# Design review of a minibinder against FliW

The target was the flagellar assembly factor FliW from Paenibacillus.

Target sequence: MVKQETLHFGEIEIQEDQIIHFPSGMPGFEDYSRFVLLHLDDEIPFSYLQSVDDGNISFIIANPFTFYPEYEFELSQIAKDELDIKSEEDVMVFGIITVHQQSGDGEITMNLLAPIVMNPKLRKAKQVVLHDTAYKTKHKLTVLQDEGNVREGEPSC

Starting binder: RVVRDGGRWRVRAAVLEFSSPISREAQLRFLKFLAKEFGIPIDDDEEDPEYILRAIYRAFFKKQ

Backbone model:
């Protein structure tokens, strides 16, 4: 059991069985191989991926299918082997959220080119860079529902 | 194989199963940080996580 001081959230308590292992680290953060997933609430699609190795390192992550229902990709055999993925039950997917402080809400983006793929049973994860895709690293967060119009076939009701 | 709709259901279930339990105080700090990052105005002394959650939800999923 570890207590860890974090840059933005104060001290958190981490149990060893909650640690998610990134065997190869993450691109740009290869030295950080241990993270925990911090859940905020079921009503919002955002969570935090907090490094156990450095309290200053964390990522805002989200369910990409909430914002992009048509999102899909092929998971390479190399990634399946590294994560020991044998069926759909072995897969979780997250997109990293980046906030660009230039001007308010218009600069919140999700990386759909390099999703985080996790085997929840084994608590192993990898940031997988997709190839041969039109997805980008900076997709503005626009949900399929008209944020100003809640219309899944009817106006605003 | 292509990962489609199945990833959606697995993300929700896994978050519930694998999330670290956090104190109410830590949850409140995380929600305030998230609101600040998204440019959602929340008073520094706000103590109701449900209010913050609803404000974040409305910023992305405006209901009418």
């Amino acid at each position: 059991m570890v207590k860890q001081e974090t840059l933005h959230f104060g001290e958190i308590e981490i149990q060893e069985d909650q640690i998610i292992h990134f065997p190869s680290g993450m691109p740009g953060f290869e030295d950080y191989s241990r993270f925990v997933l911090l859940h905020l609430d079921d009503e919002i699609p955002f969570s935090y991926l907090q490094s156990v190795d450095d309290g200053n390192i964390s990522f805002i992550i989200a369910n990409p299918f909430t914002f992009y229902p048509e999102y899909e990709f092929e998971l390479s055999q190399i990634a399946k082997d590294e994560l020991d993925i044998k069926s759909e039950e072995d897969v979780m997917v997250f997109g990293i959220i980046t906030v660009h402080q230039q001007s308010g809400d218009g600069e919140i983006t999700m990386n759909l080119l390099a999703p985080i793929v996790m085997n929840p049973k084994l608590r192993k994860a990898k940031q997988v860079v997709l190839h041969d895709t039109a997805y980008k690293t900076k997709h503005k967060l626009t949900v399929l529902q008209d944020e100003g119009n809640v219309r899944e076939g009817e106006p605003s009701c | 194989r292509v990962v489609r709709d199945g990833g959606r259901w697995r993300v929700r279930a896994a978050v519930l199963e694998f999330s670290s339990p956090i104190s109410r105080e830590a949850q409140l700090r995380f929600l305030k940080f998230l609101a600040k990052e998204f440019g959602i105005p929340i008073d520094d002394d706000e103590e109701d996580p449900e209010y913050i959650l609803r404000a974040i939800y409305r910023a992305f999923f405006k209901k009418q």

All structures and effects on binding were computational predictions, not measurements.

Mutant 1. L16R with F18A was classed as enhancing predicted affinity, and both changes were kept. The starting binder could not be placed reliably on FliW, but this one could. In its first helix, Arg16 lay against target His39 and formed a salt bridge with Asp42, while Ala18 met target Met92 and hydrogen-bonded through its backbone to Arg123. Charge pairing, reduced bulk or both may have helped.

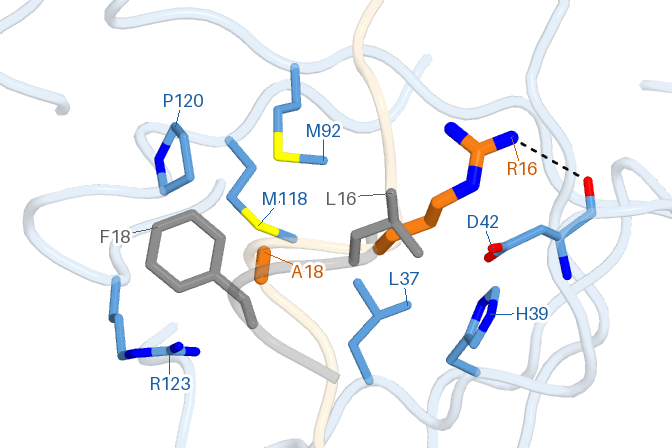
L16R and F18A near target His39, Asp42, Met92 and Arg123, with old side chains gray, new ones orange and target residues blue. These views use one predicted model apiece and draw its polar contacts as dashes; the description keeps to bonds found in a majority of the models.

Mutant 2. R1K, I22T and F60Y greatly weakened the predicted interaction relative to the best design so far, leaving no dependable pose. Binder Arg1 and Ile22 had made little contact, whereas Phe60 in the third helix had nestled among target Phe46, Phe67, Ile108 and Leu141. An added hydroxyl may have suited that oily patch poorly.

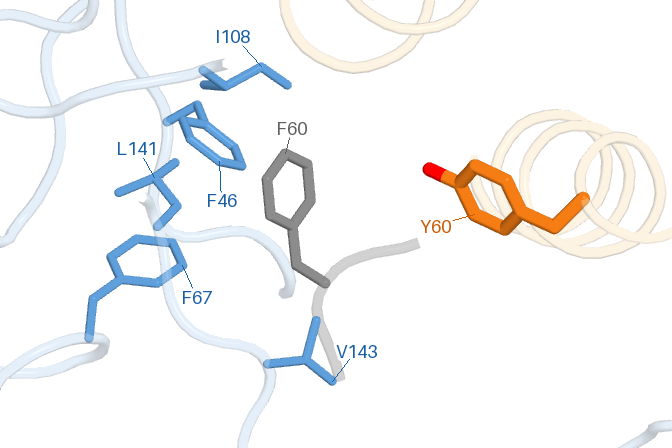
F60Y overlaid on the earlier pose, with target Phe46, Phe67, Ile108 and Leu141.

Mutant 3. After R58K and F60H, predicted binding was sharply reduced, and placement again became uncertain. Binder Arg58 had no stable partner on FliW, so the smaller, more polar ring at position 60 was the likelier cause.

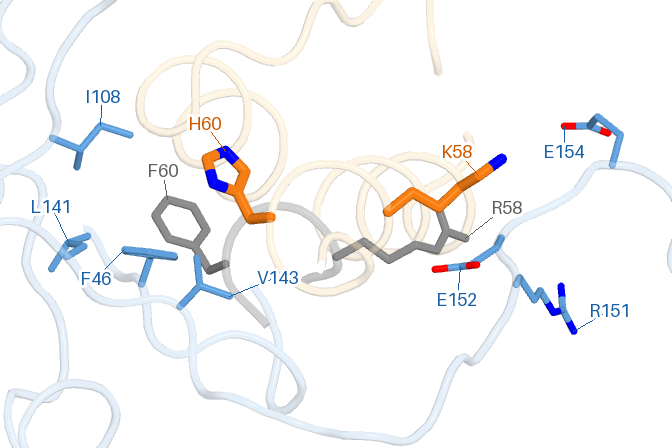
F60H and R58K overlaid on the earlier pose, with target Phe46, Ile108, Leu141 and Glu152.

Mutant 4. V11L, V15Y and L53R gave a predicted affinity loss. The binder shifted: Leu11 only grazed target Phe65, and Tyr15 met target Asn63 instead of valine's hydrophobic partners Leu37, Met92 and Phe94. Arg53 gained a salt bridge to target Asp41, but binder Arg8 lost one to Glu72. The larger first-helix side chains may not have fitted.

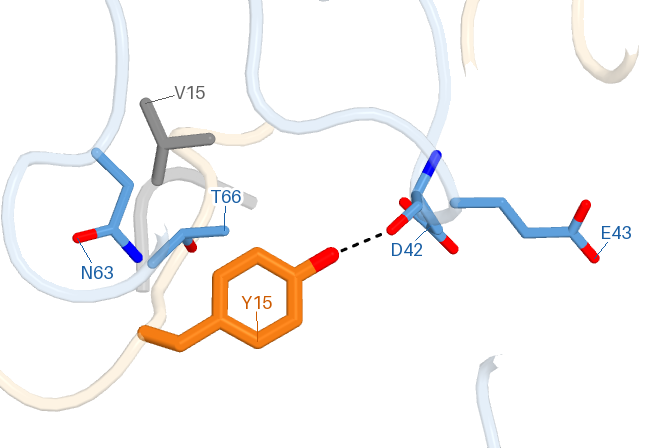
V15Y near target Asn63 and Thr66, with the old binder overlaid on the new pose.

Mutant 5. V11R and Q27R increased predicted affinity over the best design so far and were carried forward. Arg27 in the second helix kept glutamine's hydrogen bond to the target Leu40 backbone and added a salt bridge to Asp41. Position 11 gave up packing against target Phe65 and Val93, while binder Val3 gained backbone pairing with target Phe73. The new bonds plausibly outweighed the losses.

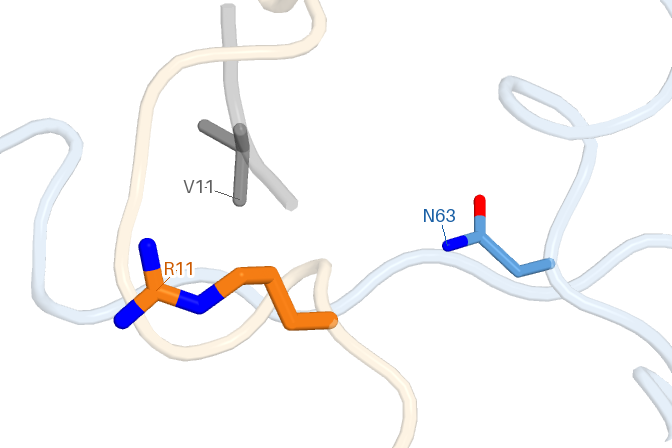
V11R near target Asn63, with the old binder overlaid on the new pose.

Mutant 6. A18V with F60A was classed as strongly reducing predicted affinity. No reliable pose remained. Alanine removed the ring that had rested on target Phe46, Ile108 and Leu141, although valine could also have crowded the binder's backbone bond to target Arg123.

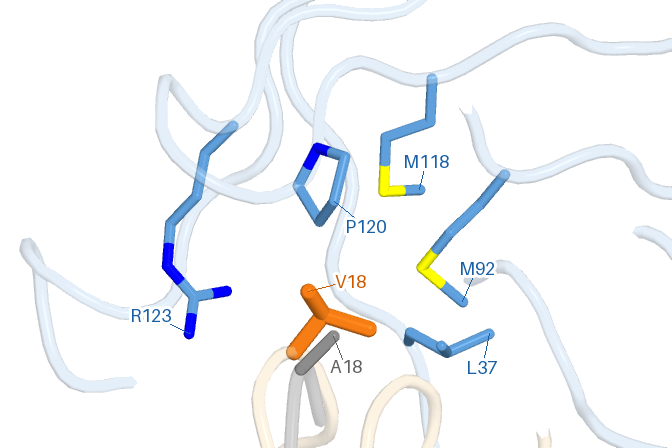
A18V beside target Leu37, Met92 and Arg123.

Mutant 7. F33S and F38H severely weakened the modelled interaction and left the binder's position unresolved. In the second helix, Phe33 had covered target His8, Phe9 and Tyr48, and Phe38 had contacted target Phe46, Ile97, Val99 and Ile108. The polar replacements probably sacrificed too much hydrophobic packing.

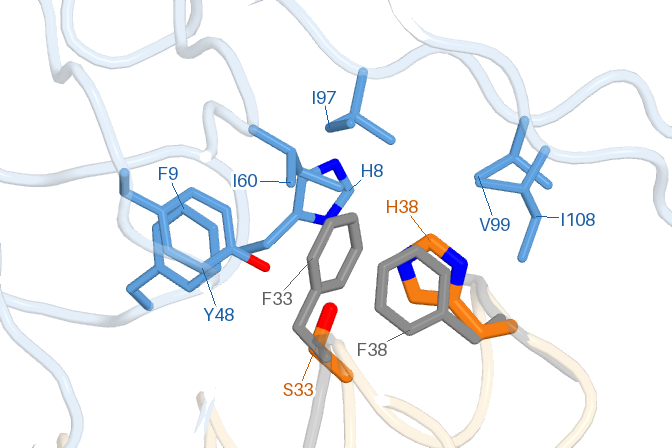
F33S and F38H overlaid on the earlier pose, with target Phe9, Tyr48, Val99 and Ile108.

Mutant 8. Predicted binding after R27M and F33E was much reduced, with no trustworthy placement. Methionine could not reproduce the salt bridge to target Asp41, and glutamate put a charge where a ring had met target Phe9 and Tyr48. Either could have been responsible.

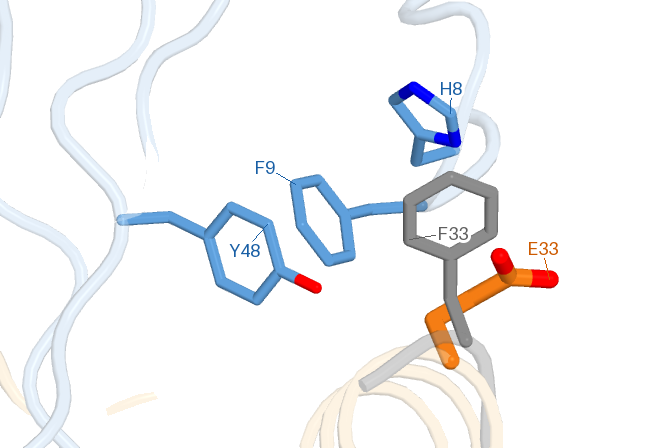
F33E beside target His8, Phe9 and Tyr48.

Mutant 9. L34F, E37R and L53I gave a large predicted affinity loss. Binder positions 34 and 37 both lost contact with target Ile60, and position 34 lost its backbone hydrogen bond to target Tyr48, though Arg37 gained one to target Gln101. Ile53 kept leucine's partners, which suggested that the trouble lay in the second helix.

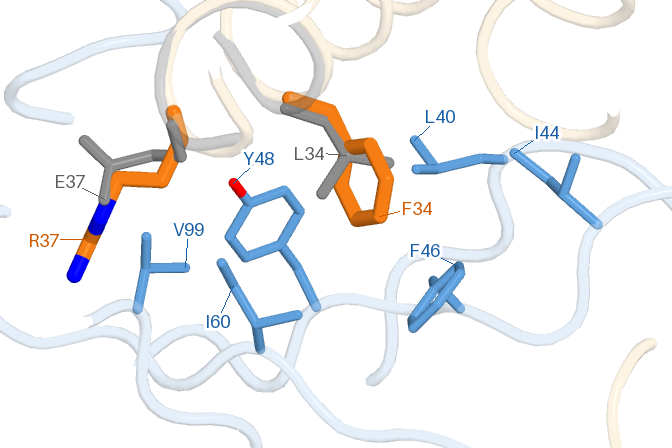
L34F and E37R with target Phe46, Tyr48 and Ile60.

Mutant 10. V3L and R27Y put predicted affinity far below that of the best design so far, and the pose became uncertain. Tyrosine lacked the charge to pair with target Asp41, while leucine may have disturbed the binder's N-terminal pairing with target Phe73.

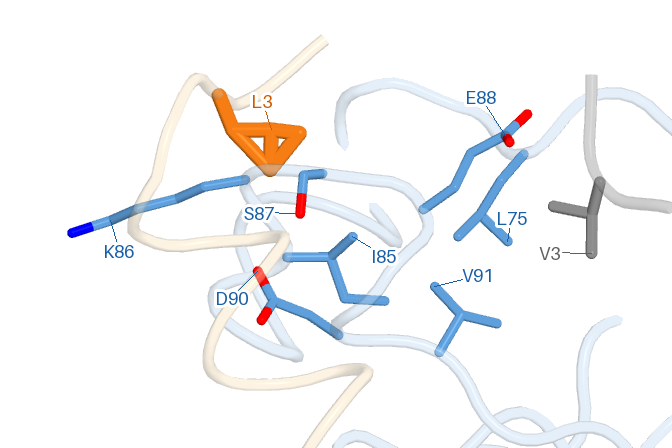
V3L overlaid on the earlier pose, with target Leu75, Ile85 and Val91.

Mutant 11. R27Q with L31Q was classed as reducing predicted affinity. Both glutamines touched target Leu40, and Gln27 preserved the hydrogen bond to its backbone, but the Asp41 salt bridge disappeared. That loss, or a polar Gln31 against the target's leucine, could explain the decline.

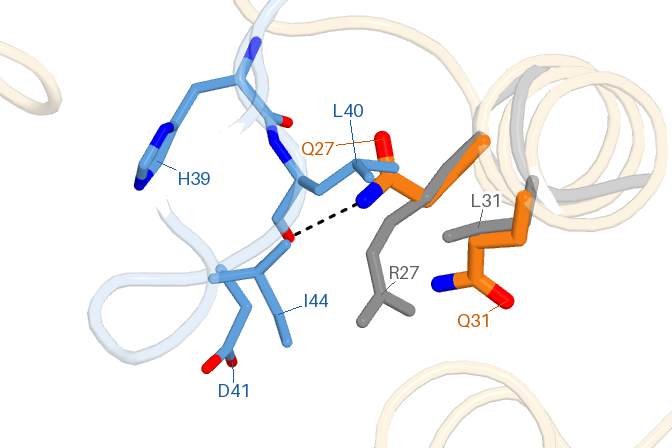
R27Q and L31Q near target Leu40 and Asp41.

Mutant 12. V2Y and F38M greatly weakened the predicted interaction, and no convincing pose emerged. Methionine is hydrophobic but may have failed to replace a flat ring against target Phe46, Ile97, Val99 and Ile108. Added bulk at binder position 2, previously against target Glu72, was another possible cause.

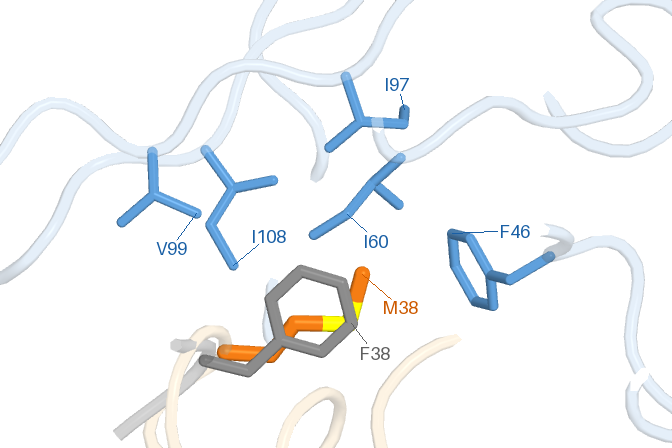
F38M among target Phe46, Ile97, Val99 and Ile108.

Mutant 13. After I22L and A59L, predicted binding improved, and both changes were retained. In the binder loop, Ile22 had only brushed FliW, whereas Leu22 settled against target Ile12 and Leu38, perhaps because its branching fitted better. Leu59 made only glancing contacts. Binder Ser20 also gained contact with target Val36, and binder Arg29 bonded to the target Glu11 backbone.

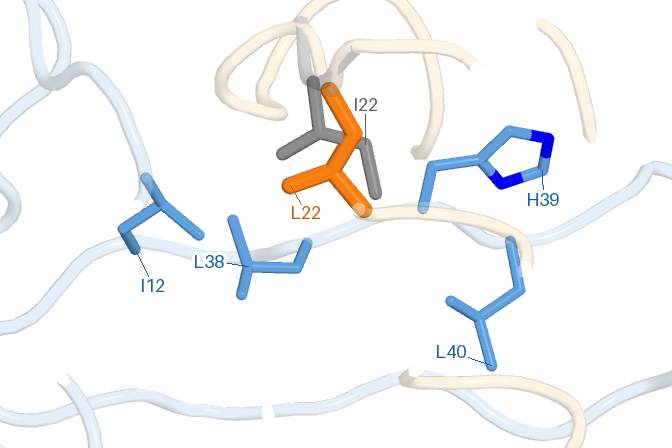
I22L beside target Ile12 and Leu38.

Mutant 14. R12V, A26E and F30L gave a predicted affinity gain and were carried forward. Glu26 reached further than alanine, lying against target Ile12 and hydrogen-bonding to the Glu13 backbone. Leu30 kept target Phe9, Leu38, Leu40 and Tyr48 as partners, while Val12 still touched target Asp42 without arginine's hydrogen bond. Binder Ser20 and Pro21 also engaged target Gln15, so a closer fit along FliW's N-terminal stretch may have helped.

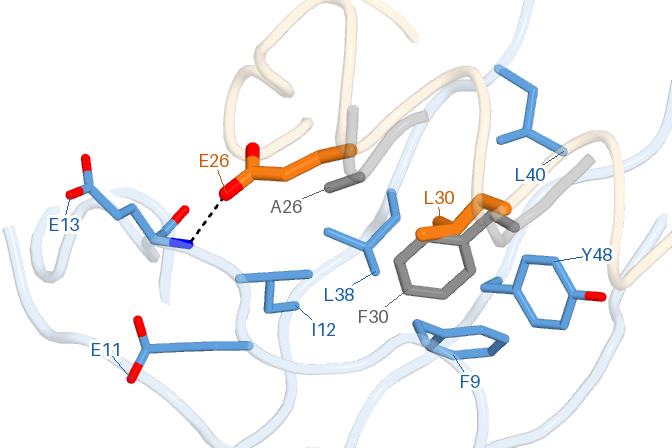
A26E and F30L with target Phe9, Ile12, Glu13 and Leu38.

Mutant 15. R11D, S20V and E26Q decreased predicted affinity relative to the best design so far. Asp11 lost arginine's faint contacts, and Val20 lacked the hydroxyl to bond to the target Gln15 backbone. Gln26 bonded to the backbone of target Glu11 instead of Glu13, and binder Arg29 lost its own bond to Glu11. This rearranged network may have been less favorable.

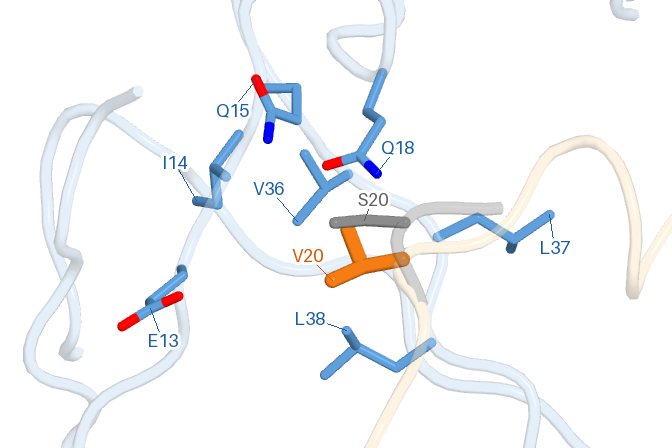
S20V near target Gln15, Gln18 and Val36.

Mutant 16. S20V with F33H was classed as roughly neutral for predicted affinity and was not adopted. Val20 again lost the bond to target Gln15 but kept backbone pairing with Leu37. His33 preserved packing against target His8, Phe9 and Tyr48 and added hydrogen bonds to His8 and Tyr48. Both changes may have been tolerated, or their effects may have cancelled.

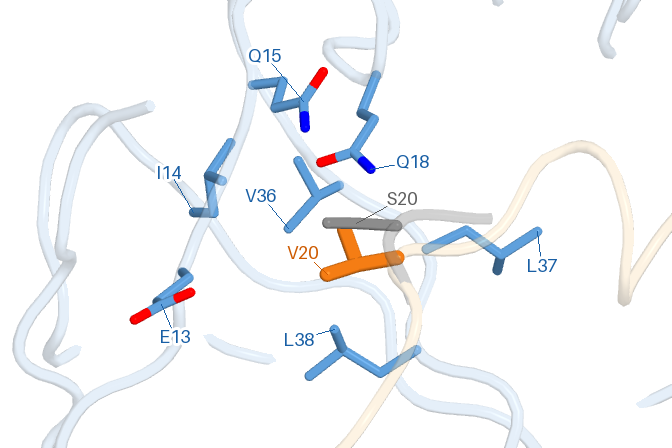
S20V beside target Gln15, Val36, Leu37 and Leu38.

Mutant 17. R4I and F61A weakened the predicted interaction. Ile4 traded a salt bridge with target Glu72 for broad packing that included Phe65, Phe73 and Leu75. Ala61 gave up the ring's contacts with target Pro45, Thr66 and Phe67. The new packing apparently did not repay the losses.

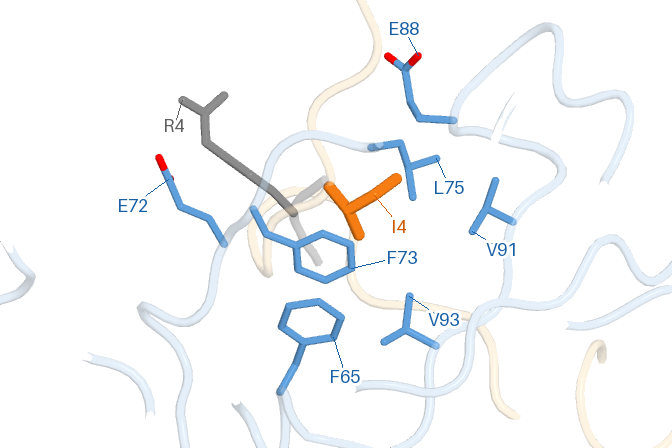
R4I with target Phe65, Glu72, Phe73 and Leu75.

The best design overall was mutant 14, predicted to bind far better than the start. It carried V11R, R12V, L16R, F18A, I22L, A26E, Q27R, F30L and A59L.

Final binder: RVVRDGGRWRRVAAVREASSPLSREERLRLLKFLAKEFGIPIDDDEEDPEYILRAIYRLFFKKQ

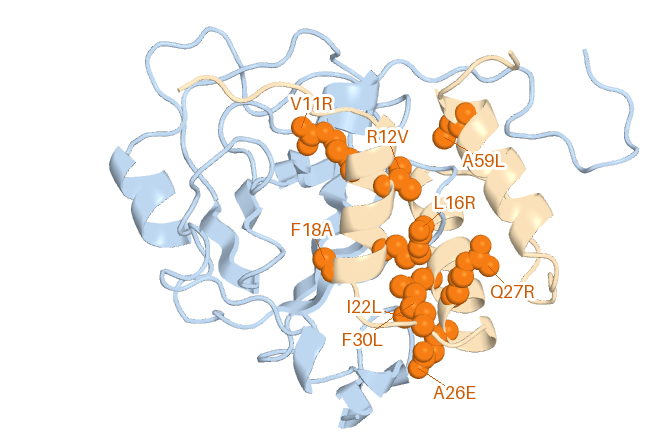
The final complex, with FliW pale blue, the binder pale orange and side chains that differ from the start as orange spheres.

The predictions favored a binder that covered FliW's hydrophobic surface with phenylalanines at 38 and 60, against target Phe46 and Ile108, and at 61, against target Phe67. Binder leucines at 22, 30 and 34 extended that cover across target Leu38, Tyr48 and Ile60. Binder position 33 appeared to need a ring, either phenylalanine or possibly histidine, while compact Val15 and Ala18 suited the surface around target Met92. The favored polar contacts were binder Arg16 and Arg27 opposite target Asp42 and Asp41, and binder Ser20 and Glu26 bonding to target backbone.

The predictions disfavored mutants that replaced binder Phe38, Phe60, Phe61 or Arg27, removed the ring at 33, or added bulk at 15, 18 or 34. Every mutant combined several changes, so these preferences for individual positions remain inferences.